A minibinder for NAD(P)H-quinone oxidoreductase subunit O

The target was subunit O of the NAD(P)H-quinone oxidoreductase from the cyanobacterium Nostoc punctiforme. Its binding site combined helical segments, strands and proline-containing loops.

Target sequence: MAVKKGDMVRAIREKLENSLEAKASDTRFPPYLFDSKGEIVDIKGDYALIKFGKVPTPNVWLRVDQLEEFK

Starting binder sequence: SPPLVFTAEEYERLQWKYMKEVFVENGIPVSSDAEEMAKIVAKFLSLEEIARATDQMVERFKKDLPQASDEQVEAFRFQAKKMLLFLKALNQ

Helix 4 of the 92-residue binder supplied most of the starting interface, running from target Pro30 and Pro58, past Val60 and Trp61, to Lys44 and Tyr47. Binder helix 1 met the target's Pro58 loop, while helix 3 lay against target Leu20 and Ser25. All structures and binding effects were computed rather than measured. Each mutant was made from, and compared with, the best design up to that point, called the parent. Substitutions always refer to the binder.

1. Glu74Leu/Ala75Asp greatly reduced predicted binding. On helix 4, Leu74 rested against target Arg28, Phe29 and Pro30, a loop the glutamate had only grazed. Binder Asp75 exchanged the alanine's contact with target Pro58 for hydrogen bonds to Tyr32 and Thr57. These plausible contacts did not explain the loss.

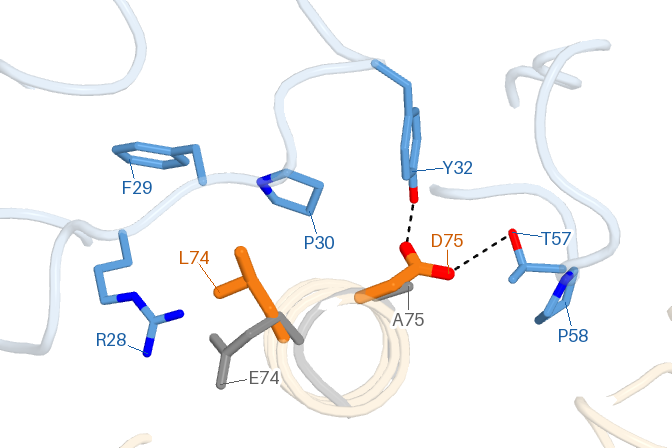
Glu74Leu/Ala75Asp near target Arg28, Pro30, Tyr32, Thr57 and Pro58, with old side chains gray, new ones orange and target residues blue. These views use one predicted model apiece and draw its polar contacts as dashes; only those that persist from model to model count as bonds in the text.

2. Phe86Asn sent computed binding down sharply. The phenylalanine, on helix 4, had sat against target Lys44, Tyr47 and Trp61, and the mutant could not be placed reliably. A small amide was probably a poor partner for two aromatic rings and the aliphatic stem of a lysine.

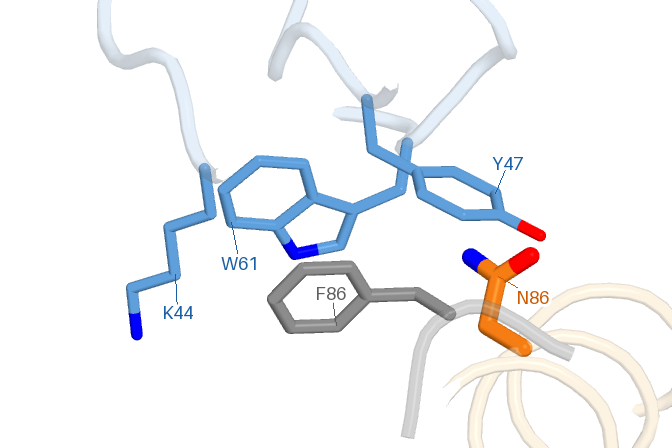
Phe86Asn with target Lys44, Tyr47 and Trp61.

3. Phe86Val was strongly disfavored by the calculation. Again no dependable binding arrangement emerged. Since valine is nonpolar, hydrophobicity alone seemed insufficient, and the target's Tyr47 and Trp61 patch probably needed a larger side chain to cover it.

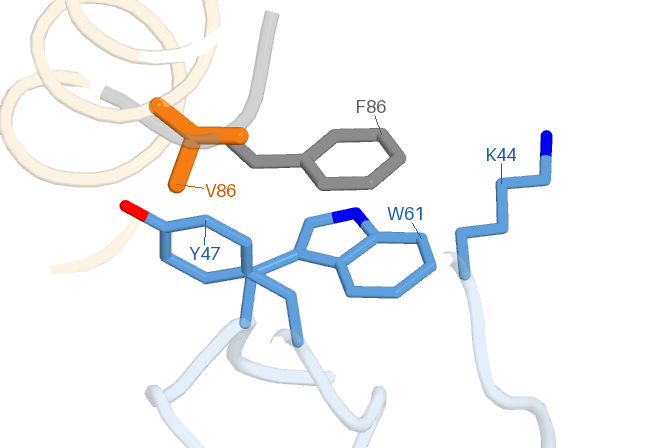
Phe86Val with target Lys44, Tyr47 and Trp61.

4. With Phe6Ile/Phe78Met/Gln79Leu/Phe86Met, predicted binding fell steeply. On helix 4, Met78 lost target Leu62, Leu79 added target Val60, and Met86 kept the phenylalanine's partners. In the binder's N-terminal loop, Ile6 gave up a marginal contact with target Pro56. Replacing two rigid rings with flexible chains may have been costly, but no substitution was isolated.

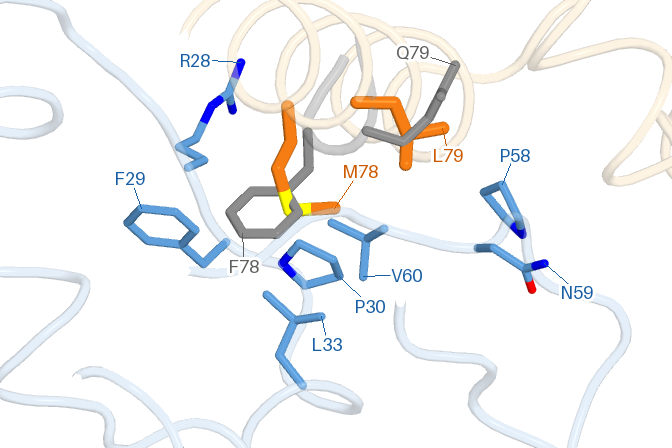
Phe78Met/Gln79Leu near target Phe29, Pro30, Leu33, Pro58 and Val60.

5. Phe78Leu left predicted binding essentially unchanged. Leucine no longer reached target Leu62 but still met Phe29, Pro30, Leu33 and Val60. This hydrophobic cluster apparently did not require an aromatic partner. The starting design remained the parent.

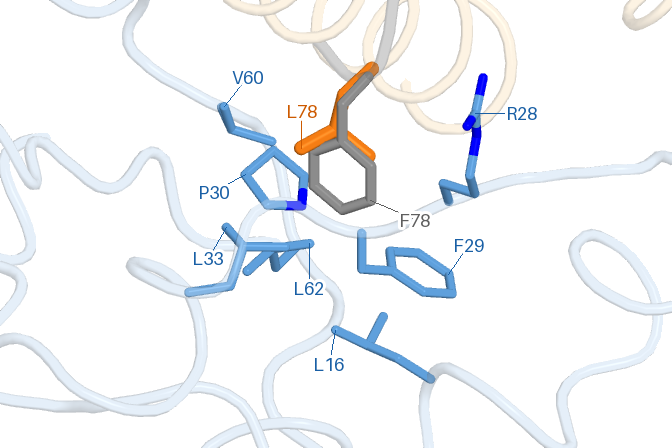
Phe78Leu among target Phe29, Pro30, Leu33, Val60 and Leu62.

6. Ala34Glu/Glu74Leu improved predicted binding and became the parent. On helix 2, where alanine had made no lasting contact, Glu34 formed a salt bridge with target Lys44. Binder Leu74 settled against target Arg28 and Pro30 more closely than glutamate had. Either the charge pair or the nonpolar packing could have contributed, and Leu74, also present in mutant 1, was evidently not harmful in every setting.

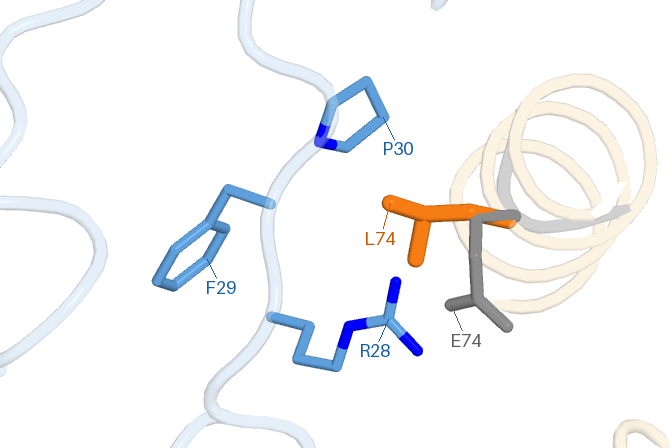
Glu74Leu beside target Arg28, Phe29 and Pro30.

7. Computed binding went down with Tyr11Ala. The tyrosine on helix 1 had covered target Thr57 and Pro58, whereas alanine reached only Pro58. Binder Ala75 also lost its contacts with target Tyr32 and Pro58. Cutting the side chain back to a methyl group may have altered how the binder sat on this loop.

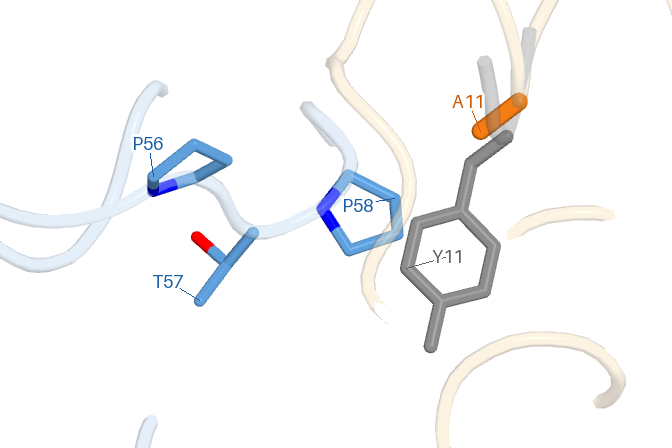
Tyr11Ala beside target Pro56, Thr57 and Pro58.

8. Tyr11Phe/Gln79Gly made little difference to predicted binding. Binder Phe11 retained target Thr57 and Pro58, suggesting that the hydroxyl was dispensable. Glycine gave up the glutamine's contact with target Pro58 and its hydrogen bond to the Asn59 backbone. Unless the two changes offset each other, the glutamine was contributing little.

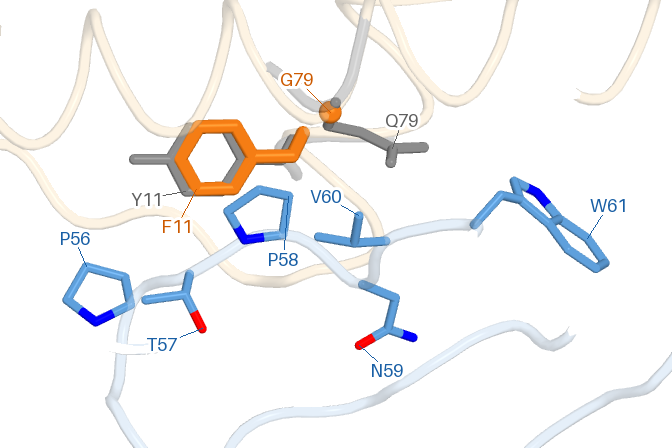
Tyr11Phe/Gln79Gly near target Thr57, Pro58, Asn59 and Val60.

9. The calculation favored Phe6Leu/Ala75Asp/Lys82Gln/Ala89His, and all four were carried forward. Along helix 4, Asp75 hydrogen-bonded to target Tyr32, and His89 added a hydrogen bond to target Tyr47, which alanine had simply touched. Binder Gln82 traded the lysine's salt bridge with target Glu21 for a hydrogen bond to the Trp61 backbone. Binder Leu6 stayed at the margin, near target Pro56. The new polar pairings plausibly helped, though their shares could not be separated. Leu74 and Asp75 had fared badly together in mutant 1, so their effect appeared to depend on the rest of the binder.

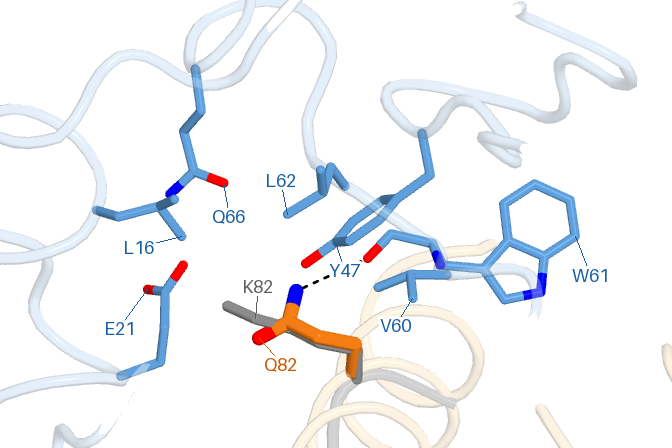
Lys82Gln among target Glu21, Val60, Trp61 and Leu62.

10. Ala8Ser/Tyr11His/Leu47Trp/Phe86Tyr reduced predicted binding. On helix 1, Ser8 gained a hydrogen bond to target Asn59, while His11 kept target Pro58 but lost Thr57. Binder Trp47, on helix 3, still met target Leu20 and Glu21, and binder Tyr86 kept the phenylalanine's neighbors. The contacts pointed to no clear cause.

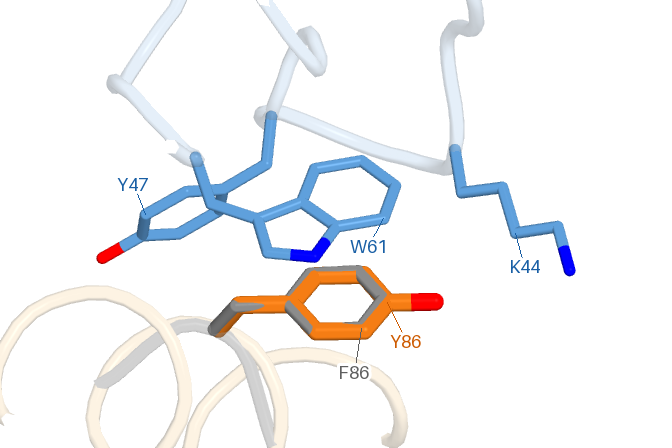
Phe86Tyr with target Lys44, Tyr47 and Trp61.

11. With Glu48Tyr/Phe86Trp, computed binding held steady. Tyr48 on helix 3 lost the glutamate's glancing contact with target Ala24. Binder Trp86 covered target Lys44, Tyr47 and Trp61, although binder His89 lost its hydrogen bond. The patch seemed to accommodate a larger ring without obvious benefit.

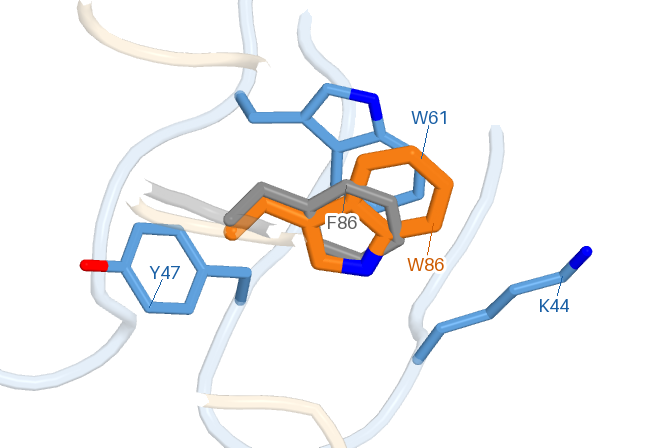
Phe86Trp with target Lys44, Tyr47 and Trp61.

12. Val5Thr/Tyr11Asn was neither favored nor disfavored by the calculation. Thr5, in the binder's N-terminal loop, lost a faint contact with target Pro56. Binder Asn11 kept only target Pro58, as alanine had in mutant 7, so losing Thr57 there was not necessarily costly. New contacts from binder Ala8 to target Pro58 and from binder Asp75 to target Thr57 may have compensated.

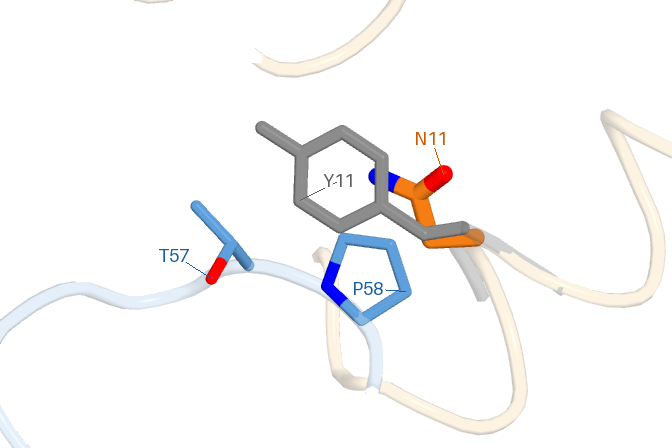
Tyr11Asn beside target Thr57 and Pro58.

13. Predicted binding was about the same after Leu47His. Histidine stayed against target Leu20 but lost the leucine's contact with Glu21. Tolerance of a more polar side chain suggested that this helix 3 position played a peripheral part.

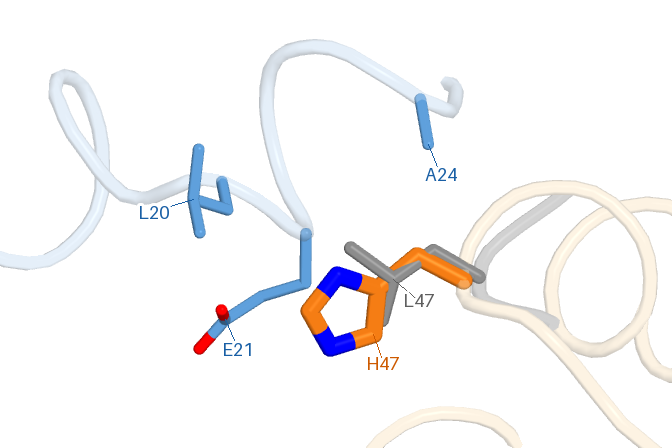
Leu47His near target Leu20, Glu21 and Ala24.

14. Leu85Val/Leu90Trp had no appreciable effect on computed binding. Near the end of helix 4, Val85 kept target Glu21 and added Tyr47, while Trp90 lay against target Lys44 as leucine had. The salt bridge from binder Glu34 to that lysine disappeared, so it was either a modest contributor or balanced by the new packing.

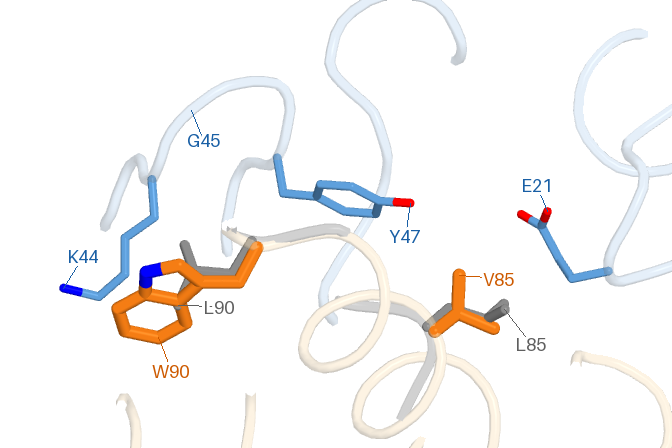
Leu85Val/Leu90Trp near target Glu21, Lys44 and Tyr47.

15. Leu6Phe/Ala8Pro/Lys43Arg/Arg60Lys slightly reduced predicted binding. Binder positions 6 and 8 only brushed the target's Pro58 loop before and after, and positions 43 and 60, on helices 2 and 3, made no persistent target contact. Proline may have perturbed helix 1, but the contacts left this small decline unexplained.

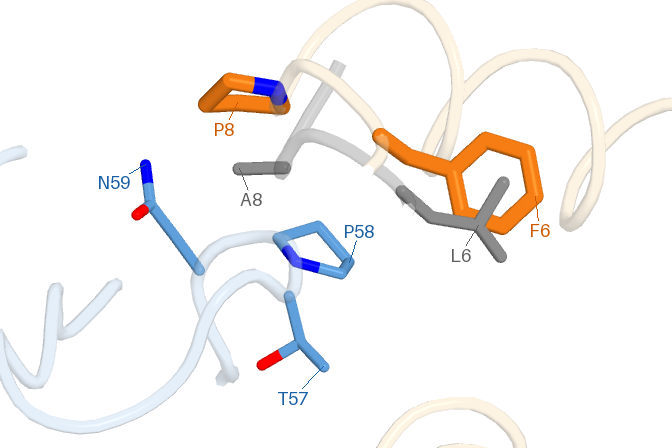
Leu6Phe/Ala8Pro near target Thr57, Pro58 and Asn59.

16. Tyr11Asn/Glu34Asp left computed binding roughly where it was. Binder Asn11 again kept only target Pro58, while Ala8 and Glu12 on the same helix picked up contacts with that loop. Binder Asp34, a methylene shorter than glutamate, no longer paired with target Lys44, further suggesting that this parent could spare the salt bridge.

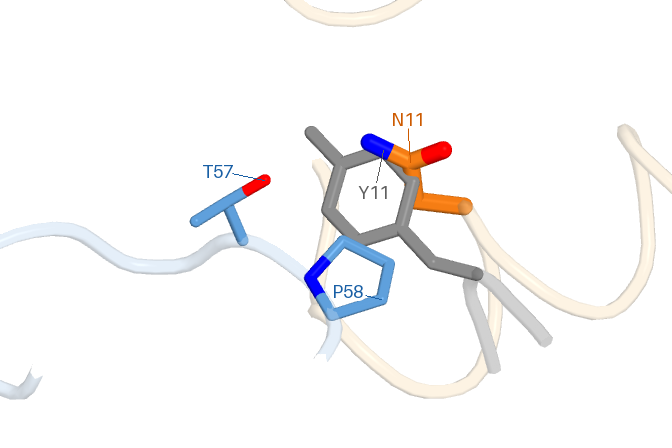
Tyr11Asn beside target Thr57 and Pro58.

17. Phe78Lys/Gln79Trp/Met83Pro/Leu85Val drove computed binding far down. No trustworthy complex was obtained, leaving only chemical arguments. Lysine put a charge where the binder had faced target Phe29, Leu33 and Val60, tryptophan added bulk beside target Pro58, and proline removed a backbone hydrogen-bond donor within helix 4. Any of these could have been damaging.

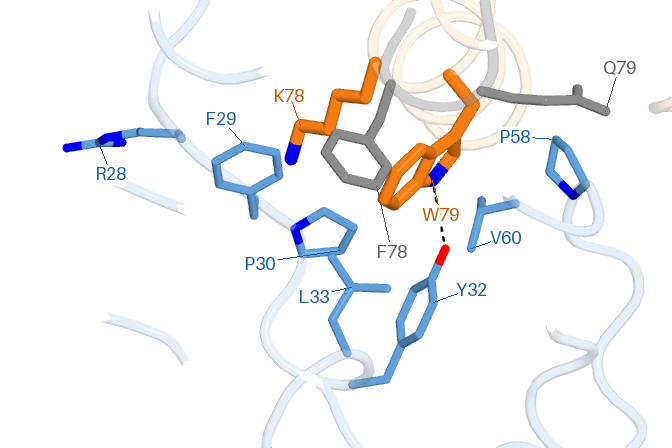
Phe78Lys/Gln79Trp with target Phe29, Pro30, Leu33, Pro58 and Val60.

18. Asp75Val/Phe86Trp was neutral in the calculation. Binder Val75 could not hydrogen-bond to target Tyr32, but lay against it, Thr57 and Pro58. Binder Trp86 retained target Tyr47 and Trp61 while losing Lys44. Nonpolar packing at position 75 seemed able to stand in for the polar interaction.

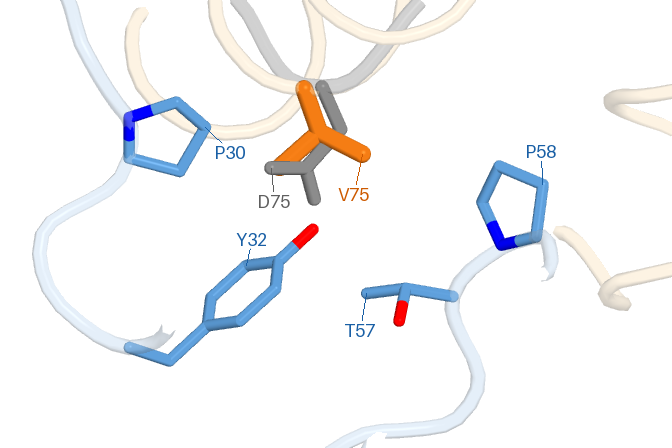
Asp75Val among target Pro30, Tyr32, Thr57 and Pro58.

19. Gln79Ala improved predicted binding and was kept. Alanine preserved the contact with target Pro58 while giving up the hydrogen bond to the Asn59 backbone. A methyl group probably sufficed against the proline ring, favoring the helix and avoiding the cost of ordering a long side chain. Glycine, in the neutral mutant 8, had offered neither that contact nor that helical preference.

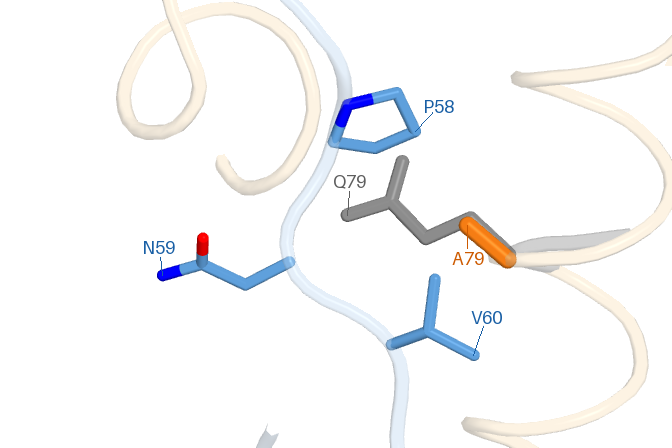
Gln79Ala beside target Pro58, Asn59 and Val60.

The best design overall was mutant 19, whose predicted binding was far better than that of the start and whose interface was modelled with confidence. It carried Phe6Leu/Ala34Glu/Glu74Leu/Ala75Asp/Gln79Ala/Lys82Gln/Ala89His.

Final binder sequence: SPPLVLTAEEYERLQWKYMKEVFVENGIPVSSDEEEMAKIVAKFLSLEEIARATDQMVERFKKDLPQASDEQVLDFRFAAKQMLLFLKHLNQ

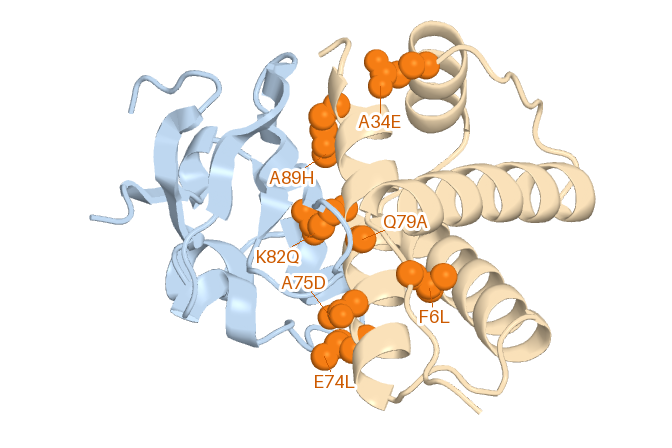
The whole final complex, with the target pale blue, the binder pale orange and side chains that differ from the start as orange spheres.

The predictions favored a binder that laid helix 4 across two hydrophobic patches. Binder position 86 called for a large ring against target Tyr47 and Trp61, with phenylalanine retained and tryptophan tolerated. Position 78 suited phenylalanine or leucine against target Phe29, Pro30, Leu33 and Val60. At position 79, facing target Pro58, alanine was preferred to glutamine, the only gain traced to a single substitution.

Around this core, the calculation favored binder Glu34 near target Lys44 together with binder Leu74 on target Arg28 and Pro30. It also favored a group including binder Asp75, Gln82 and His89, hydrogen-bonded respectively to target Tyr32, the Trp61 backbone and Tyr47, although several of these polar contacts appeared replaceable. Binder position 11, on the target's Pro58 loop, accepted tyrosine or, alongside other changes, phenylalanine or asparagine. The predictions argued against small side chains at binder position 86 and alanine at 11 and, less certainly because they came in combinations, against methionines at both 78 and 86, a charge at 78, bulk at 79 or proline within helix 4.